# Changing an antibody Fv against archaeal prefoldin subunit beta

The target was the beta subunit of an archaeal prefoldin. All structures and binding outcomes here were computed, not measured.

Target sequence: MEVSKELSKKIEELRILEVNSNNFLMQRQSFQVELNEIINAIEEVKKSSGDVYKVSSNIMLKADKSLILNELQEKKKLLEIKVNSIEKQENILEEKAERLRKEVNTEITKK

Starting Fv: VH: EVHLVESGGGLVQPGRSLRLSCAASGFSLSDKNMHWVRQAPGKGLEWVSDISALNGKPGYADSVKGRFTVSRDNAKNSLYLQMNSLRGEDTAIYYCAKGMSMLNRLLGGGMDVWGQGTTVTVSS VL: DIQMTQSPILLSASVGDRVTITCRASQSVGKYLNWYQQRTNGSPRLLIYAASKLHSGVPSRFSGSGSGTDFTLTINSLQPDDEADYYCQQNYLFYPITFGAGTRLEIK

The two are predicted to dock like this:
């Protein structure tokens, strides 16, 4: 029984999609950890009753609480965009995989 | 046909141990994320543990960490849950469940096949 | 941990009705939200995965929507067999996997 070159190519493409999808997942996990750190920092600054400081180029500078919260919120928004963008890439790969699985199943059942 | 059968439940005293088994047929257990989910009498579903198809690493709910160990035997196509230091709170029906086939093998998809469950009762 | 809050806890409706069940996550879970049905004395059954995708063999009167933190399960044209408990569940990025507390659907 011969397996067509086209069927073999589709099976190999599915393997490549899996590798890429897991790489995206690892990236999304990394950004999500960073996002969680920002969320925690926002909560700690909100609870603070004393002076707030930030580190800039290894120098600790006193910062206005309102300004630091605004800076953290902007970083949060940026990270949310990054996480969402990666998730969309994962969805594109999954949709492509669904089509390819159907094509492979159709070719197998013809025989 | 894809099929999961749990066994090993029973009545045990607090502080004792019990080992649950889940026999899989119709698929290779090593290719799927596999889960243990429990349901206390009259309560909802609670995730207990899983084992990843990608790297074989387990995950545990905080309520069972350090006491429960999930493992698999690919030759027997079986999943196990070793339950040590059992408490009354562990009384439940324990289900074995299979994760869907997804590109993302680490945490993807829903649990698409479930066994009928095995009952564990922890009582004096 | 990500808490999943379902509402209502108890829902009573008639055959033919359209019902909705909601699920709110304490933080974003993206699209990684699944819905299960459990009939009395039965095992859970997957209905919806990835927030909105219908699992094979599930009637099309079931549908899911939402992303991020707010999700709904909709049952159109309620049938007697739909009397069950319904659970949402997230499996986003990190352990633990968590379920909602459930919604009991009673048919009059």

Numbering is sequential along each chain and follows no antibody scheme.

The starting design sat against the target's helices. In CDR-H3, heavy Leu103 rested on target Leu17, Glu18, Ser21 and Ala97, while heavy Asn104 and Leu106 met target Leu25. In CDR-L3, light Leu93 and Phe94 together covered target Arg28, Gln29, Gln32 and Val33. Light Lys31, in CDR-L1, hydrogen-bonded to target Asn91.

## Round 1

The heavy Asn104 to Gly form was predicted to grip the target less tightly than the starting design. The asparagine had leaned on target Leu25. Glycine removes that side chain and may have loosened CDR-H3, though the variant could not be placed reliably enough to tell.

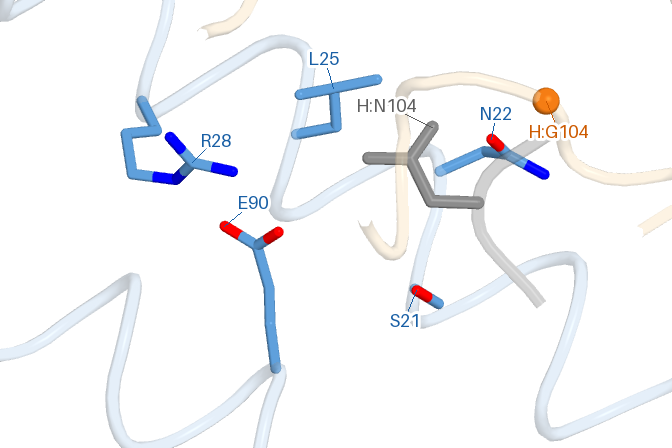
Heavy Asn104 (gray) to Gly (orange), overlaid on the earlier pose near target Ser21 and Leu25 (blue). Here and below, any dashes link polar atoms that lie close in one sampled model; a bond that most other predictions lack is treated as absent in the text.

## Round 2

For light Tyr92 to Ile, binding was expected to be weaker than the starting design's. This CDR-L3 tyrosine had only grazed target Arg28 and Gln32, and the variant had no dependable pose, so contacts did not explain the loss.

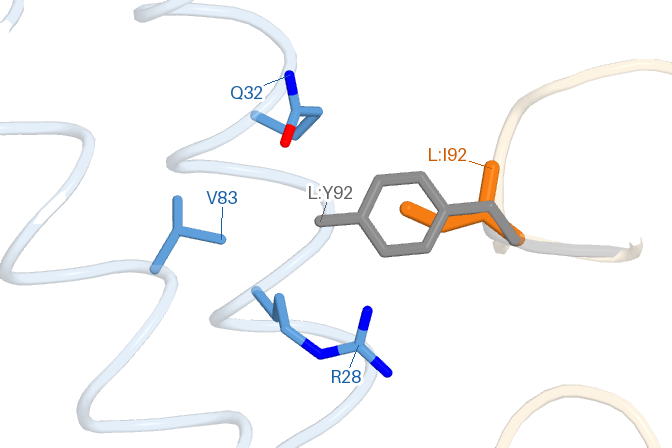
Light Tyr92 to Ile on the earlier pose, with target Arg28, Gln32 and Val83.

## Round 3

Next to the starting design, a variant with heavy Leu54 to Thr, heavy Asn104 to Met and light Tyr32 to Lys was predicted to bind worse. Heavy Leu54 had brushed target Asn22, heavy Asn104 had met target Leu25, and light Tyr32 had skimmed target Arg28, Glu87 and Glu90. The new contacts were uncertain, and no single change could be blamed.

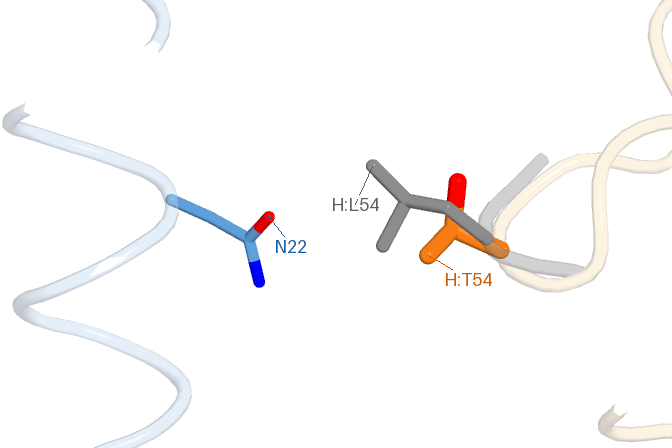
Heavy Leu54 to Thr on the earlier pose, beside target Asn22.

## Round 4

On this prediction, heavy Met102 to Glu, light Tyr92 to Ile and light Leu93 to Pro together made binding weaker. Heavy Met102 had no consistent contact, and the isoleucine had already lost alone. Light Leu93 had lain against target Arg28, Gln29 and Gln32, its backbone hydrogen-bonded to Gln29. Proline could have distorted that arrangement, but no trustworthy pose emerged.

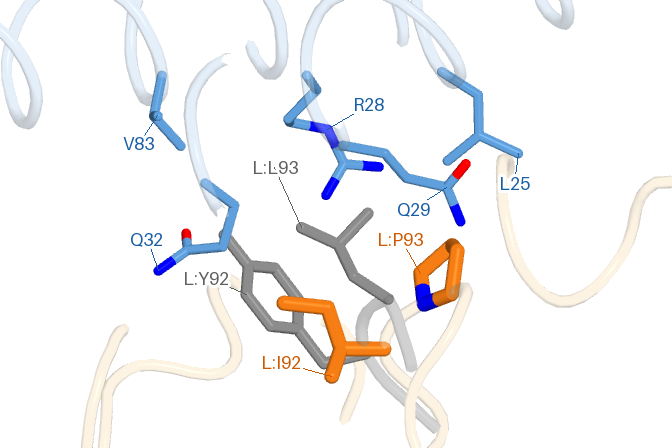
Light Leu93 to Pro and Tyr92 to Ile on the earlier pose, with target Arg28, Gln29 and Gln32.

## Round 5

The form with heavy Leu103 to Arg and light Lys53 to Gln was modelled as gripping less tightly than the starting design. Its placement was unresolved. Arginine may have been a poor match for target Leu17 and Ala97, the leucine's nonpolar neighbours. However, light Lys53 had faintly touched target Glu98, and losing its charge could also have mattered.

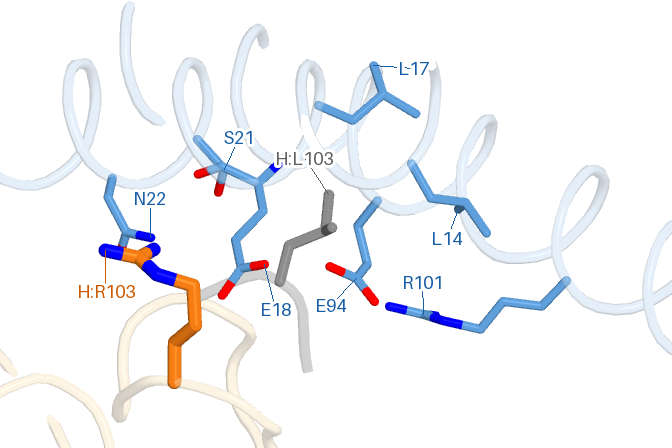
Heavy Leu103 to Arg on the earlier pose, near target Leu17, Glu18 and Ser21.

## Round 6

For light Tyr92 to Asp, expected binding was weaker than that of the starting design, still the best so far. An acid might have paired with target Arg28, which the tyrosine had grazed, but no reliable pose supported this. With both isoleucine and aspartate losing, the aromatic ring itself may have been useful.

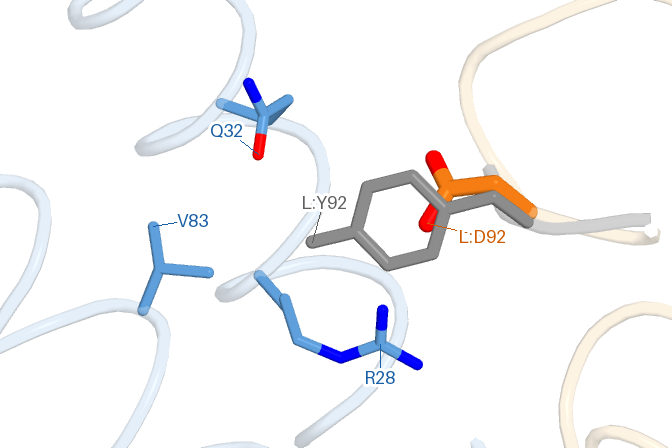
Light Tyr92 to Asp on the earlier pose, with target Arg28, Gln32 and Val83.

## Round 7

Next to the starting design, the heavy Leu103 to Phe variant was predicted to bind better, and it became the best design so far. The ring kept leucine's contacts with target Glu18 and Ala97 but gave up Leu17 and Ser21, and the pose shifted.

Two CDR-H1 salt bridges appeared, heavy Asp31 with target Arg101 and heavy Lys32 with target Glu98. In CDR-H2, heavy Asn55 gained a hydrogen bond to target Glu18. The larger, flatter side chain probably helped by reseating the Fv so that these polar partners could meet.

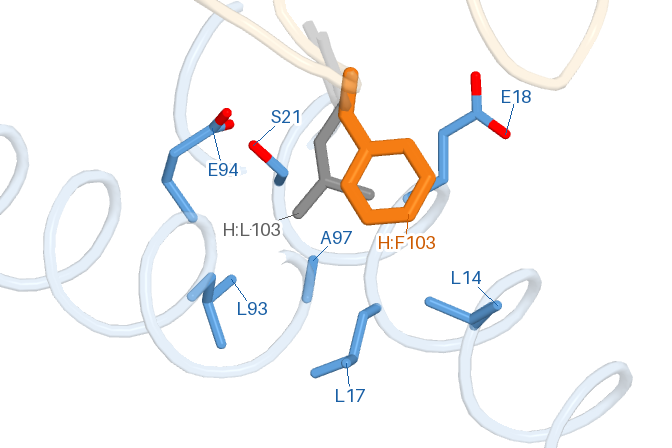
Heavy Leu103 to Phe among target Leu17, Glu18, Ser21 and Ala97.

## Round 8

Heavy Lys32 to Asn with light Tyr92 to Thr made predicted binding far weaker than that of the round 7 design. Neutral asparagine could not keep the salt bridge to target Glu98. Light Tyr92 had by now come to rest on target Gln32 with a hydrogen bond, perhaps beyond threonine's reach. Either loss was plausible, as the variant had no clear pose.

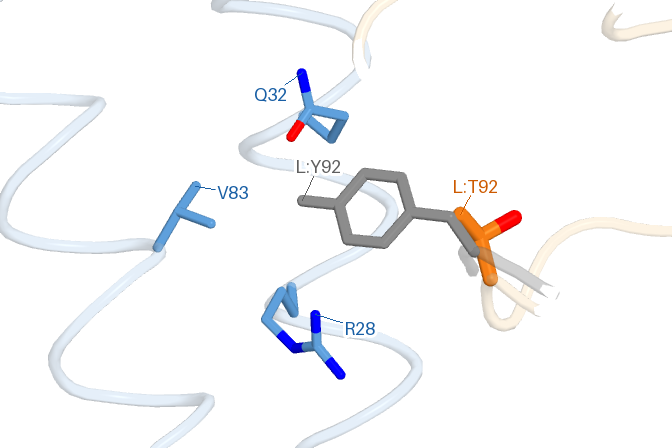
Light Tyr92 to Thr on the earlier pose, with target Arg28, Gln32 and Val83.

## Round 9

The form with heavy Leu54 to Phe, heavy Met102 to Lys and light Lys31 to Tyr was predicted to grip far less tightly than the best design so far. Heavy Leu54 had rested on target Glu18, while light Lys31 no longer had a stable partner. Heavy Met102 had lain against target Ala97 and Arg101, its backbone bonded to Glu94. A lysine there might have been repelled by the arginine, though the new geometry was uncertain.

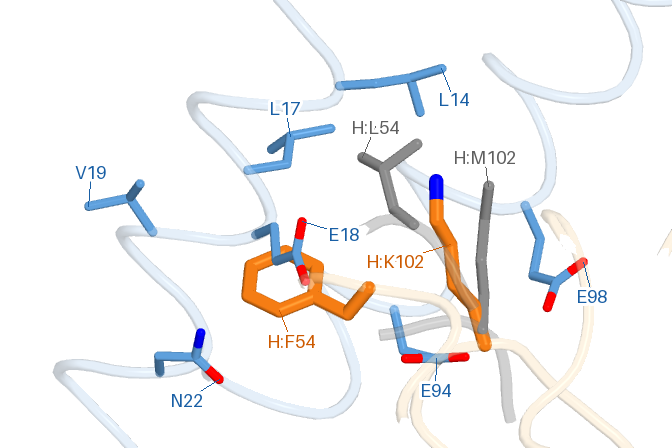
Heavy Met102 to Lys and Leu54 to Phe on the earlier pose, with target Glu18, Glu94 and Glu98.

## Round 10

For heavy Ser30 to Gly with heavy Leu54 to Glu, binding was expected to be far weaker than that of the best design so far. The serine had only brushed target Arg101. Replacing the leucine put an acid where the loop had met target Glu18, suggesting repulsion, although there was no dependable pose to check.

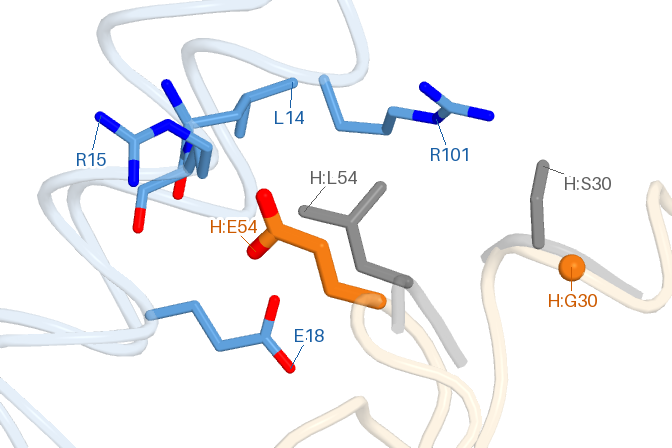
Heavy Leu54 to Glu and Ser30 to Gly on the earlier pose, with target Glu18 and Arg101.

## Round 11

Next to the best design so far, the variant with heavy Ser30 to Asn, Met102 to Tyr and Asn104 to Tyr was predicted to bind far worse. Heavy Ser30 and Met102 had adjoined target Arg101, and heavy Asn104 had hydrogen-bonded to target Ser21. Two extra rings flanking heavy Phe103 may have crowded CDR-H3, but the variant's contacts could not be established.

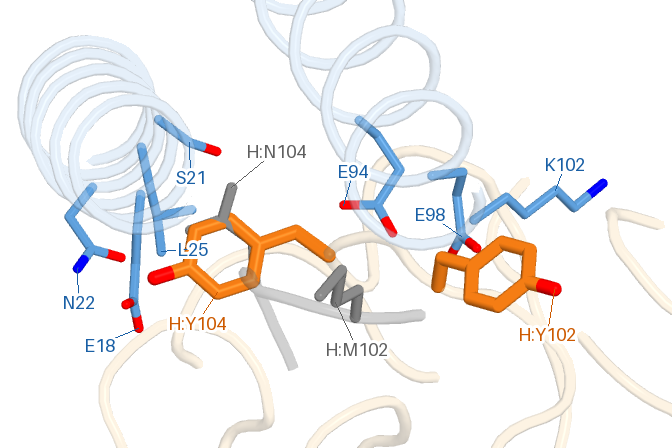
Heavy Met102 to Tyr and Asn104 to Tyr on the earlier pose, with target Ser21, Glu94 and Glu98.

## Round 12

On this prediction, heavy Lys32 to Arg, Asn55 to Val and Phe103 to Leu made binding far weaker, and the round 7 design stood. The Fv took a different pose, with heavy Leu103 on target Ile11. Neither the arginine nor the valine held a lasting contact, so the bonds to target Glu98 and Glu18 were gone. Removing the ring may have undone the seating that those bonds needed, although all three changes could have contributed.

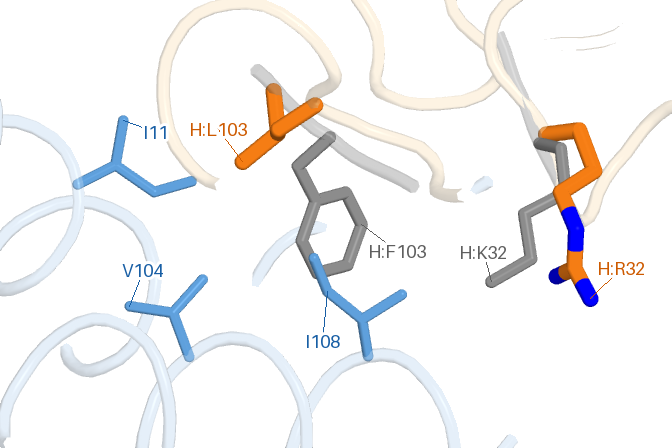
Heavy Phe103 to Leu and Lys32 to Arg, with the old binder laid onto the new pose near target Ile11, Val104 and Ile108.

## Round 13

The form with heavy Ser30 to Asp and Asp31 to Glu was predicted to grip more tightly, and both changes were carried forward alongside heavy Phe103. Where serine had scarcely reached target Arg101, heavy Asp30 lay against it, made a salt bridge and a backbone hydrogen bond to it, and also bonded to target Asn105.

Heavy Glu31 traded its predecessor's salt bridge for another hydrogen bond to target Asn105. The charge pair thus moved one position along CDR-H1, and the richer network around it probably explained the pair's gain.

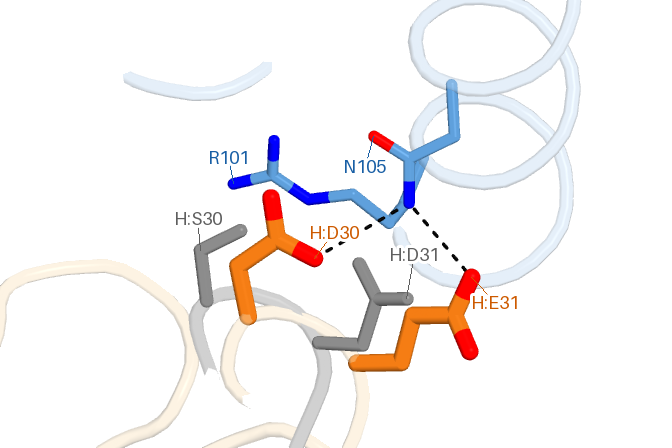
Heavy Ser30 to Asp and Asp31 to Glu, with target Arg101 and Asn105.

## Round 14

For heavy Asn55 to Asp with light Tyr32 to Asn, expected binding was far weaker than the round 13 design's. Heavy Asp55 still touched target Glu18 and made a backbone hydrogen bond, but two negative charges now sat close together. Light Asn32 hardly reached target Glu87, which the tyrosine had held by packing and a hydrogen bond.

Elsewhere, heavy Asp30 lost its hydrogen bonds to target Arg101 and Asn105, and heavy Met102 left target Glu98, although heavy Phe103 picked up target Leu17. Repulsion and lost reach both seemed likely costs.

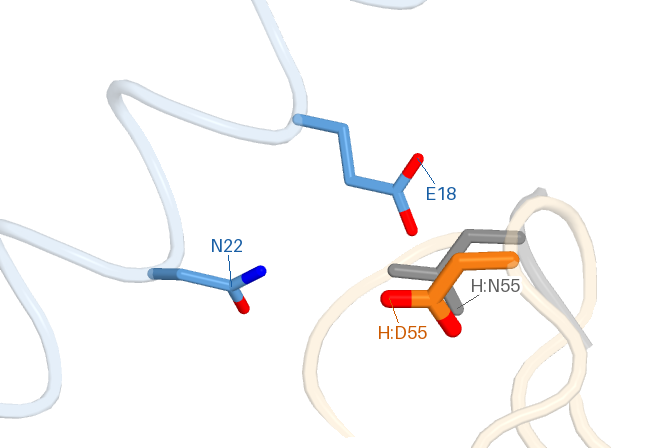
Heavy Asn55 to Asp beside target Glu18 and Asn22.

## Round 15

Next to the best design so far, the variant with heavy Ser52 to Asn, Met102 to Ile and Leu107 to His was predicted to bind better, and all three changes were kept. Heavy Ile102 retained methionine's packing against target Ala97, Glu98 and Arg101 and added a backbone hydrogen bond to Glu98. Heavy position 52 had no stable contact before or after. Heavy His107 gave up leucine's contact with target Glu90 and only skimmed Asn91 and Glu94.

Nearby, heavy Ser101 gained a hydrogen bond to target Glu94, heavy Phe103 reached target Leu93, and heavy Glu31 settled against target Arg101. Branched isoleucine may have steadied CDR-H3, but none of these changes was tried alone.

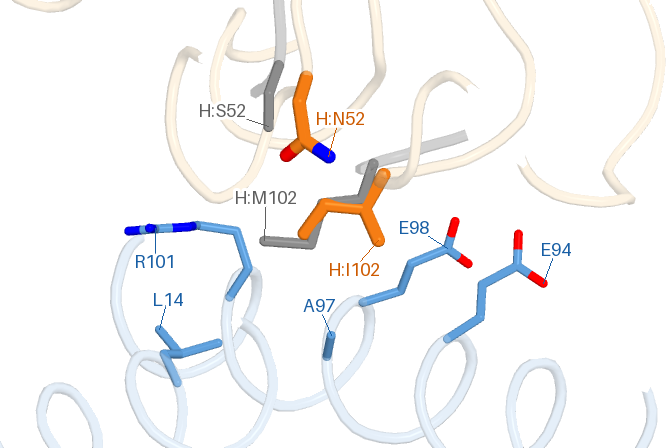
Heavy Met102 to Ile and Ser52 to Asn, with target Glu94, Ala97, Glu98 and Arg101.

## Round 16

On this prediction, heavy Asn55 to Asp, heavy Leu106 to Ile and light Phe94 to Tyr made binding far weaker, and none was kept. The variant could not be placed with confidence. Aspartate again risked repelling target Glu18. The other changes may have disturbed the fit of heavy Leu106 on target Leu25 and Glu90, and of light Phe94 on target Gln29, Gln32 and Val33.

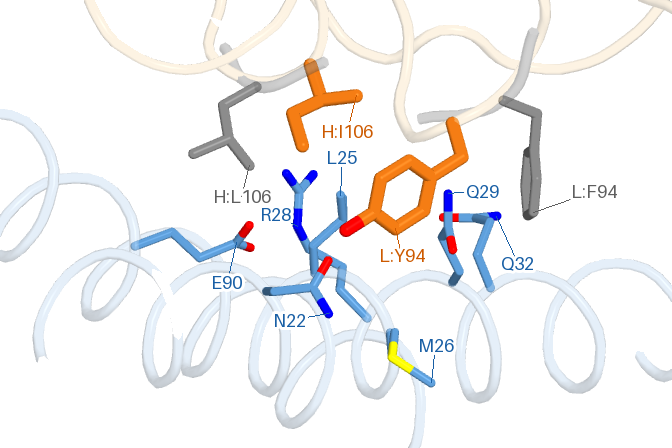
Light Phe94 to Tyr and heavy Leu106 to Ile on the earlier pose, with target Leu25, Gln29, Gln32 and Glu90.

## The final design

The round 15 design was the best overall, carrying heavy Ser30 to Asp, Asp31 to Glu, Ser52 to Asn, Met102 to Ile, Leu103 to Phe and Leu107 to His. It was predicted to bind far better than the start, with moderate confidence in its interface.

Final Fv: VH: EVHLVESGGGLVQPGRSLRLSCAASGFSLDEKNMHWVRQAPGKGLEWVSDINALNGKPGYADSVKGRFTVSRDNAKNSLYLQMNSLRGEDTAIYYCAKGMSIFNRLHGGGMDVWGQGTTVTVSS VL: DIQMTQSPILLSASVGDRVTITCRASQSVGKYLNWYQQRTNGSPRLLIYAASKLHSGVPSRFSGSGSGTDFTLTINSLQPDDEADYYCQQNYLFYPITFGAGTRLEIK

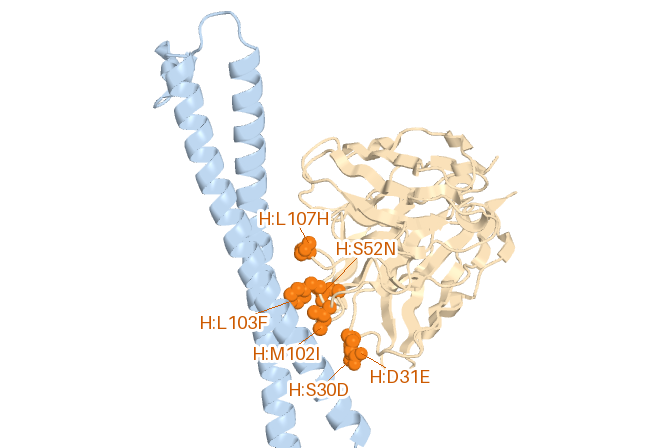
The final complex, with the target pale blue, the binder pale orange and the changed side chains as orange spheres.

## What this target wants from a binder

The predictions favored a nonpolar CDR-H3 centre, with heavy Ile102 and Phe103 around target Ala97 and heavy Leu106 on target Leu25. Only the phenylalanine's benefit was isolated. Around that centre they favored complementary polar groups: acids at heavy 30 and 31 for target Arg101 and Asn105, lysine at heavy 32 for target Glu98, and neutral asparagine at heavy 55 for target Glu18.

They also favored keeping light Tyr32 against target Glu87, and light Tyr92, Leu93 and Phe94 over target Arg28, Gln29, Gln32 and Val33. Single changes argued against glycine at heavy 104 and against isoleucine or aspartate at light 92. Combined changes argued, less directly, against acids at heavy 54 or 55 and positive charges at heavy 102 or 103.